The target was a C2H2-type domain-containing protein, and the sequence used may be only one domain of it. C2H2 domains typically use two cysteines and two histidines to hold a zinc ion. The binder was a 91-residue minibinder. Every structure and every ranking reported here was computed by structure prediction; nothing was measured.

Target sequence: MLVKEIVPTEQVIDILCDVCGRSTKTNFGTNQYGSLSADFGYGSRHDGERYLVHLCEMCFFGTLATMREMHRGEHMFDDDYEAANPDTFGRDYSNREII

Starting binder sequence: GSRYERLLRRFEAEHLGVFEKAYRKLERTGDESVLRKLRSWLLRMGLLQARRRGLDDEDEFRRAFERMFGEFLRSREAYREAYRELKRRFQ

Predicted structure:
Amino acid sequence: MLVKEIVPTEQVIDILCDVCGRSTKTNFGTNQYGSLSADFGYGSRHDGERYLVHLCEMCFFGTLATMREMHRGEHMFDDDYEAANPDTFGRDYSNREII
Amino acid sequence: GSRYERLLRRFEAEHLGVFEKAYRKLERTGDESVLRKLRSWLLRMGLLQARRRGLDDEDEFRRAFERMFGEFLRSREAYREAYRELKRRFQ
């Protein structure tokens, strides 16, 4: 004989951009967003600190552009510098076949 | 305005390492294109920072930027002294 019980649970009903505050919901009711996270442990000055930031598309690609410029600033005056391609920087091509 | 000037002062302090790398390469090579590349990078990064803060008057930003960058470039001696001063202020 199965004994069952109804237990209330938390449900995520929306994801807001942590930068601009706008909803990341699409016209189809799904959320489209990027994220930035960290979980610092032993050996860090931030040991035990966890971070999770959600970004709408506009804020995500704005952040990515800033990261690209930070990369250029770190390396652009090195003799062997090769500029990051803005079309591929930060892209994950896992499982992509080489064309 | 003063918001644009405050932004640019903080931006310069945050990127002191880029100025240092540019200065070292310019002294090592004598290649004046280093100054053009530095200016271009500072402008692009500065515009990204301005837009994030809602400072979206690009013409006002560019005017403030050109005043600031022109002051650093009036002479190589003035540029070197400005760099040393920024280092002292933010240690």

In the starting model, the binder faced the target helix that includes A65, T66, E69, R72, G73 and E74, along with the loop residues M76, F77 and D79 that follow it. This surface mixes acidic side chains with an exposed aromatic ring. Two binder helices covered it. From helix 1, V18 lay against G73, K21 paired with E74, A22 and K25 rested on F77, and R28 formed a salt bridge with D79. From helix 2, V34, K37 and L38 surrounded F77, W41 spanned E69 to M76, R44 paired with E69, and M45 and L48 covered T66, A65 and E69. Each candidate below was compared with the best design at that point, called the reference.

### Candidate 1: K21F

K21F, in binder helix 1, underperformed the reference in silico. In the reference, K21 formed a salt bridge with target E74, hydrogen-bonded to its backbone and touched F77. The candidate gave no reliable docked arrangement, so its new contacts could not be read. A rigid aromatic ring may suit this spot less well than lysine's slender, flexible chain. The starting design remained the reference.

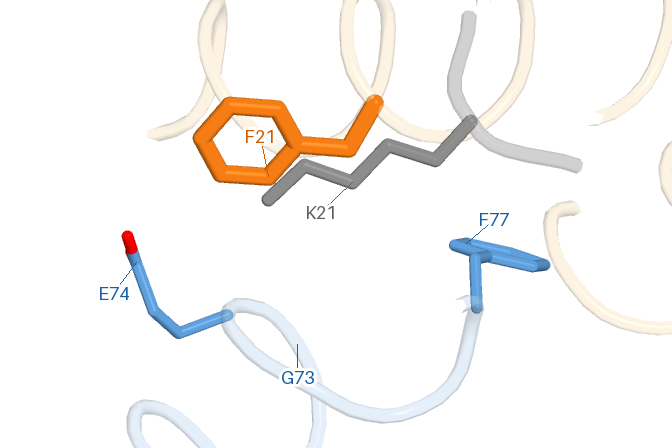
Close-up of K21F near target residues G73, E74 and F77, with the old side chain in gray, the new one in orange and the target's residues in blue. Each close-up shows one of several predicted models, with close polar atoms joined by dashes; only those that persist from model to model count as bonds in the text.

### Candidate 2: K25T

The next replacement, K25T, also sat in helix 1, and it was predicted to destabilize the complex. K25 had rested against target F77. With threonine there, the model did not settle on a trustworthy pose. Threonine is shorter and uncharged, so it probably offered F77 less cover. The reference was unchanged.

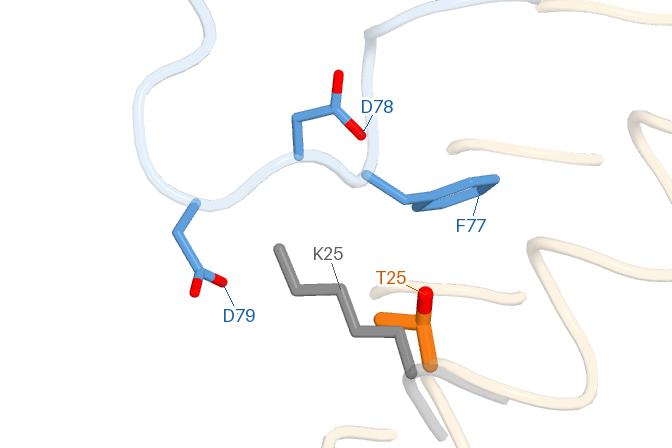
Close-up of K25T with target residues F77, D78 and D79.

### Candidate 3: A22F/K37W

This candidate paired A22F in helix 1 with K37W in helix 2. It underperformed the reference in silico. Both original residues touched target F77, and both replacements were large aromatics. No dependable interface was predicted, possibly because the added bulk crowded the space around F77. The two effects cannot be separated, and neither replacement was kept.

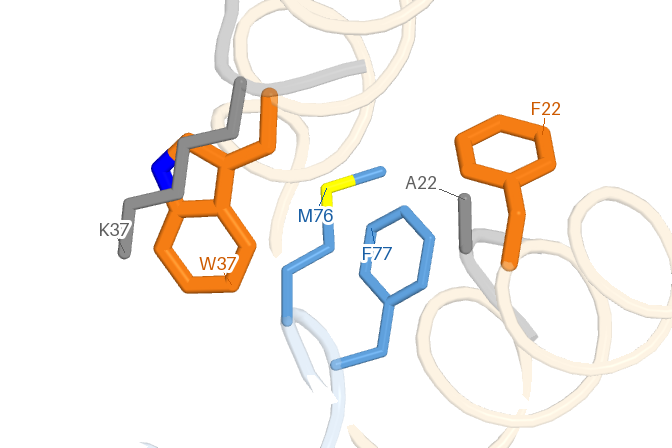
Close-up of K37W and A22F around target residues M76 and F77.

### Candidate 4: R52F

R52F, in helix 2, outperformed the reference in silico by a large margin. R52 had made no steady contact with the target, whereas F52 packed against V19, C59, G62 and T63. The likely reason is that a large hydrophobic ring replaced a charged chain that had been idle. Elsewhere, M45 gained contact with M70, K21 exchanged its backbone hydrogen bond for packing on E74, and K37 moved off F77. R52F was carried forward into the new reference.

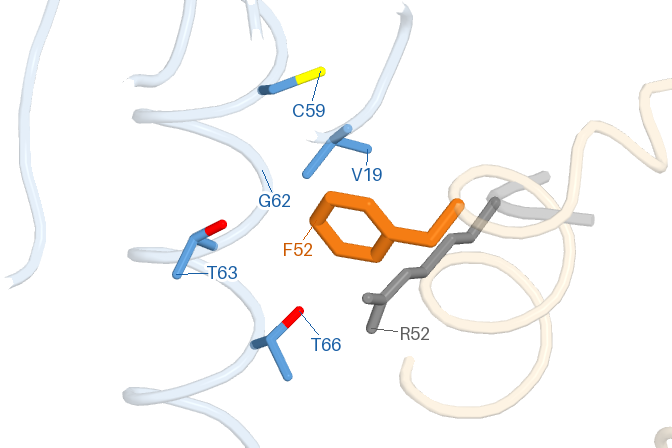
Close-up of R52F with target residues V19, C59, G62, T63 and T66.

### Candidate 5: M45N

M45N replaced a helix 2 methionine and was predicted to destabilize the complex strongly. M45 had packed on target T66, E69 and M70. With asparagine, no reliable pose emerged. A shorter, polar side chain is probably a poor substitute for methionine beside M70. The R52F design stayed as the reference.

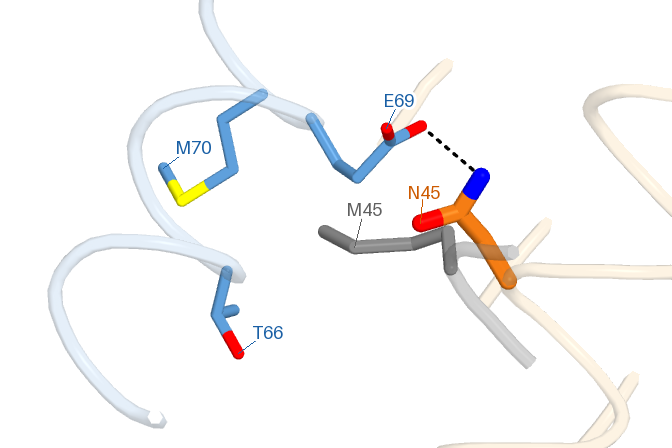
Close-up of M45N with target residues T66, E69 and M70.

### Candidate 6: R28V

In helix 1, R28V fell far below the reference in silico. R28 had formed a salt bridge with target D79, and valine cannot replace that charge. The prediction did not converge on a credible interface, which is consistent with a need for positive charge near this acidic residue. R28 was retained.

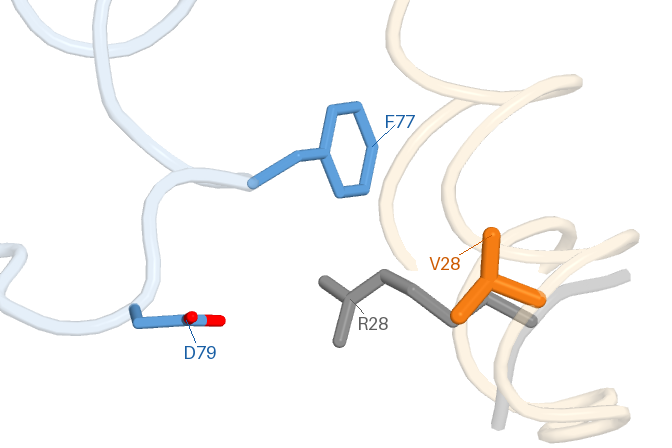
Close-up of R28V with target residues F77 and D79.

### Candidate 7: W41K

W41K exchanged the broad tryptophan of helix 2 for lysine, and the candidate was predicted to destabilize the complex strongly. W41 had covered E69, R72, G73 and M76 and hydrogen-bonded to the backbone of E69. The lysine version yielded no confident placement. The loss of a large aromatic surface is the likeliest explanation. The reference kept W41.

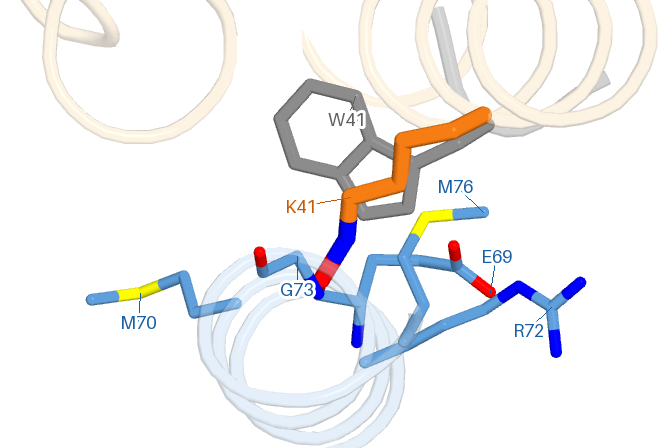
Close-up of W41K with target residues E69, M70, R72, G73 and M76.

### Candidate 8: K25R

K25R matched the reference in silico, with no meaningful change in rank. In the reference, K25 now packed on F77, hydrogen-bonded to its backbone and formed a salt bridge with D79. R25 kept all three interactions, as might be expected when one long, positively charged side chain replaces another. With no gain, the replacement was not carried forward.

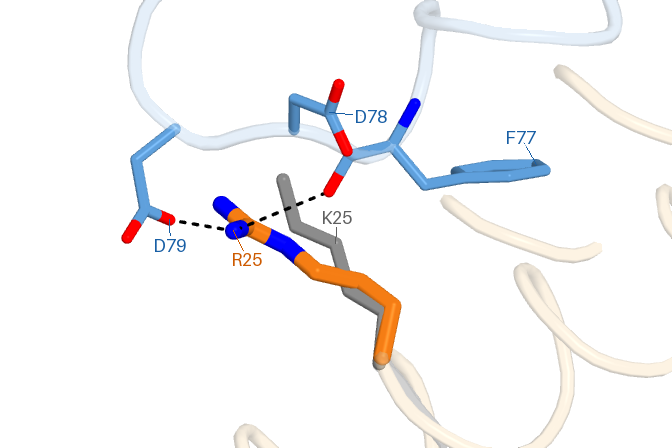
Close-up of K25R with target residues F77, D78 and D79.

### Candidate 9: W41V

A second replacement at this helix 2 position, W41V, underperformed the reference in silico by a wide margin. The contacts at stake were again those with E69, R72, G73 and M76. Valine is hydrophobic but much smaller than tryptophan, and the prediction again lacked a reliable pose. Hydrophobic character alone therefore appeared insufficient here. W41 stayed.

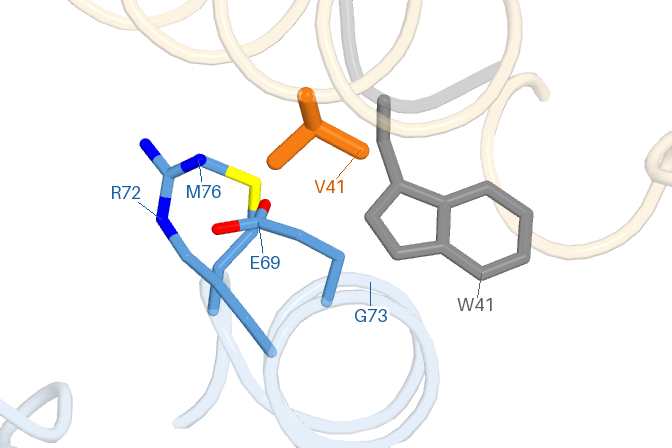
Close-up of W41V with target residues E69, R72, G73 and M76.

### Candidate 10: V18A/R44Q

V18A in helix 1 was combined with R44Q in helix 2, and the pair was predicted to destabilize the complex strongly. V18 had touched G73. R44 had packed on E69 and R72 and formed a salt bridge with E69, although its charge also lay close to the like charge of R72. The model found no dependable interface. Loss of the E69 salt bridge may have contributed, but the pair does not show which replacement mattered. Neither was kept.

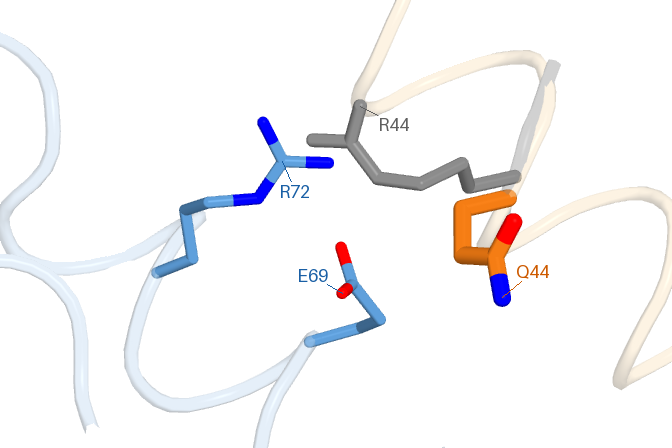
Close-up of R44Q with target residues E69 and R72.

### Candidate 11: Q49S

Q49S, in helix 2, underperformed the reference in silico. Q49 had made only marginal contact with target T66, and the shorter S49 made none that was steady. Meanwhile, K21 regained a hydrogen bond to the backbone of E74 but lost its packing there. These small shifts do not clearly account for the lower rank. The reference was unchanged.

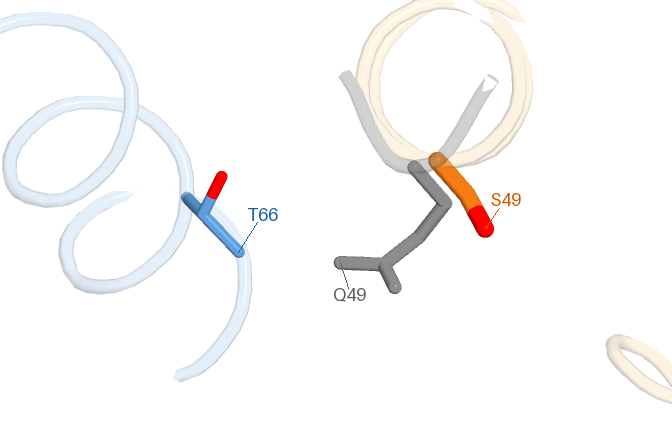
Close-up of Q49S with target residue T66.

### Candidate 12: L38I/L48V

Two helix 2 leucines were replaced together, as L38I/L48V, and the candidate ranked far below the reference in silico. L38 had only grazed M76 and F77, while L48 had packed on A65. Both replacements were conservative, yet the predicted pose was no longer reliable. The contacts do not explain so large a drop, and the two effects remain entangled. Both leucines were retained.

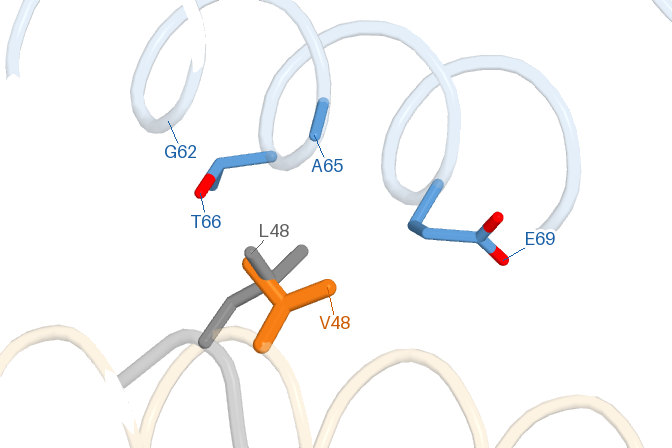
Close-up of L48V with target residues G62, A65, T66 and E69.

### Candidate 13: K21F, with F52 present

K21F was tried again, this time in the reference containing F52, and it was again predicted to destabilize the complex. Here the interface could be read: F21 still packed on E74 but lacked the salt bridge that K21 had made. As before, the bulky ring may be a poor match for this spot. K21 stayed in the reference.

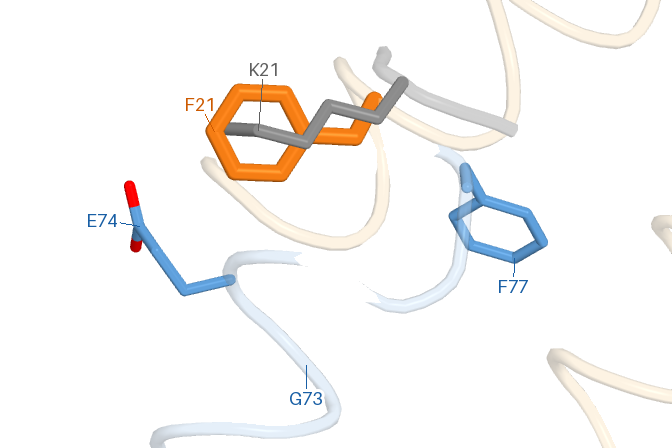
Close-up of K21F with target residues G73, E74 and F77.

### Candidate 14: R51Y

R51Y, next to F52 in helix 2, outperformed the reference in silico. R51 had made only slight contact with target M58, whereas Y51 packed on both M58 and C59. An aromatic side chain probably covers these two residues better than a charged, flexible one. R51Y was carried forward, so the reference now held R52F and R51Y.

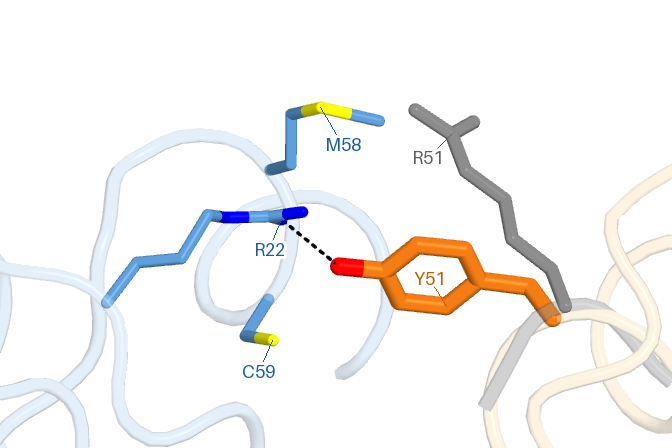
Close-up of R51Y with target residues R22, M58 and C59.

### Candidate 15: L38Y/F52N

L38Y and F52N, both in helix 2, were introduced together, and the candidate was predicted to destabilize the complex strongly. Y38 packed on F77, where L38 had made only light contact. N52 hydrogen-bonded to T66 but gave up the packing of F52 on V19, C59 and G62. Y51 also lost M58 and C59, while L48 gained E69. The lost hydrophobic cover is a plausible cause, though the pair does not isolate it. The reference was unchanged.

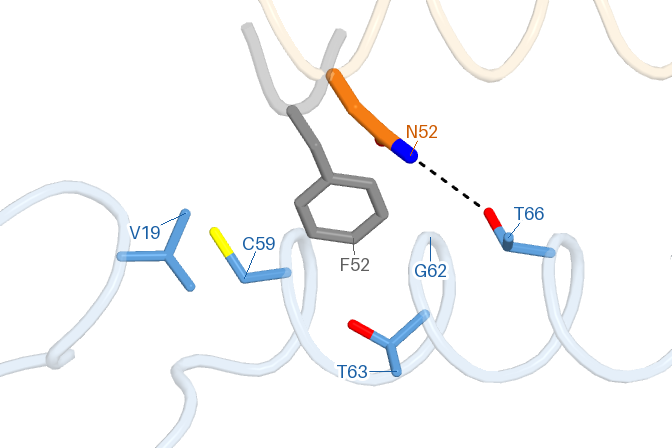
Close-up of F52N with target residues V19, C59, G62, T63 and T66.

### Candidate 16: K21M/R53N

K21M in helix 1 was joined by R53N in helix 2, and the candidate outperformed the reference in silico. M21 packed on E74 but gave up lysine's salt bridge and backbone hydrogen bond there. Position 53 had no steady target contact before or after. K37 regained F77, while R28 lost its salt bridge with D79. The contacts do not explain the gain, and it cannot be assigned to either replacement. Both were carried forward.

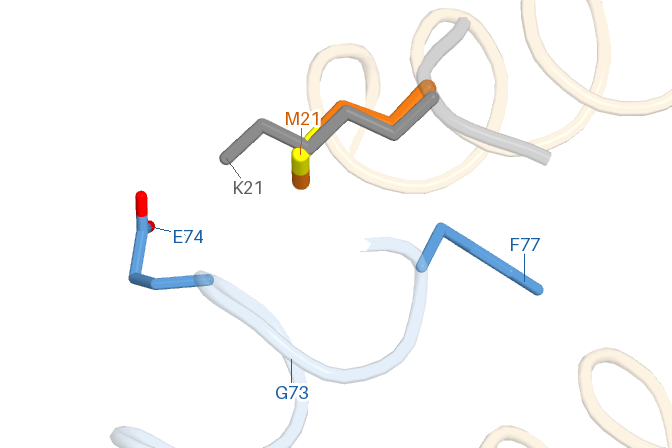
Close-up of K21M with target residues G73, E74 and F77.

### Candidate 17: K25I

K25I, in helix 1, underperformed the reference in silico by a large margin. I25 still packed on F77 but lost both the hydrogen bond to its backbone and the salt bridge with D79. M21 also lost E74, and L48 lost G62. Isoleucine supplies hydrophobic surface without charge, which was apparently not enough at this position. K25 was retained.

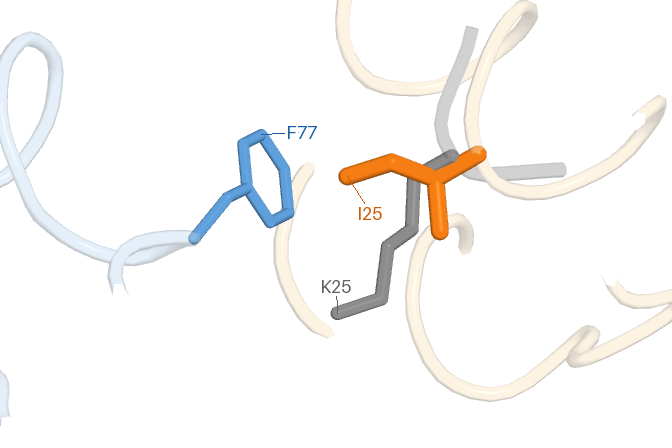
Close-up of K25I with target residue F77, the old binder laid onto the new pose.

### Candidate 18: Y51R

Y51R returned position 51 to arginine, now in the updated reference, and was predicted to destabilize the complex. R51 kept its packing on M58 but lost C59. New contacts from M21 to F77 and from M45 to T66 did not offset the change. The result again suggests that an aromatic side chain suits this patch better than a charged one. The reference kept Y51.

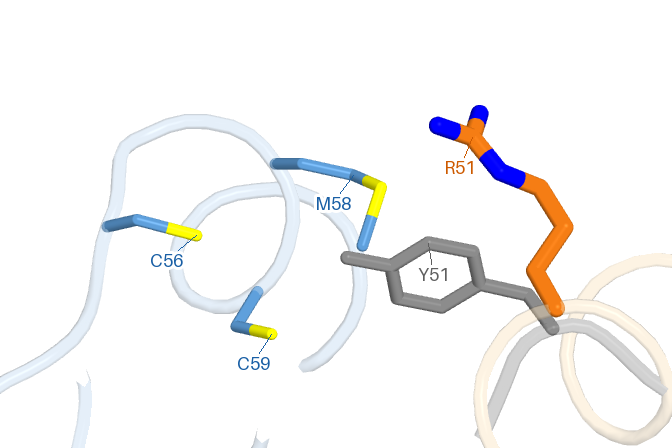
Close-up of Y51R with target residues C56, M58 and C59.

### Final design

The best design overall was the reference carrying K21M/R51Y/R52F/R53N. It far outperformed the starting design in silico, and its predicted interface was confident. Whether it binds in reality is unknown.

Final binder sequence: GSRYERLLRRFEAEHLGVFEMAYRKLERTGDESVLRKLRSWLLRMGLLQAYFNGLDDEDEFRRAFERMFGEFLRSREAYREAYRELKRRFQ

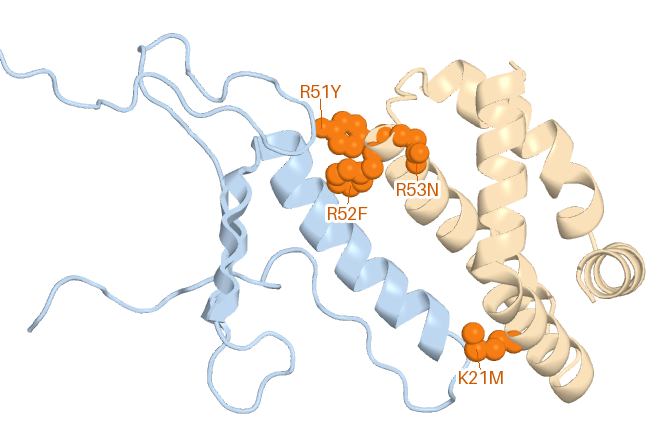
The whole final complex, with the target in pale blue, the binder in pale orange and the side chains that differ from the start shown as orange spheres.

### What this target favored

The predictions favored aromatic side chains at the end of the site formed by V19, M58, C59 and G62. F52 gave a large gain when introduced alone, and Y51 ranked above arginine in both comparisons. Asparagine at position 52 fared far worse, but only alongside L38Y.

Along the target helix, W41 was the clearest requirement. Neither lysine nor valine could replace it over E69, R72, G73 and M76, so size and aromaticity both appeared to matter. M45 favored a hydrophobic side chain over asparagine. R44 paired with E69, but its importance was tested only together with V18A.

Around F77 and D79, position 25 favored a long, positively charged side chain: lysine and arginine ranked alike, while threonine and isoleucine fell behind. R28 was preferred to valine, although its salt bridge with D79 was absent from the final model, so a steady bridge may not be essential. Phenylalanine at position 21 did worse in both backgrounds. Methionine was accepted there, but only in combination with R53N.

The predictions advised against trimming W41, removing the charge at positions 25 or 28, or placing a polar residue at 45. Some cautions are less certain. Large aromatics at 22 and 37 fared poorly as a pair, as did the small changes to L38 and L48, so no single position can be blamed. Q49 was preferred to serine for reasons the contacts do not reveal.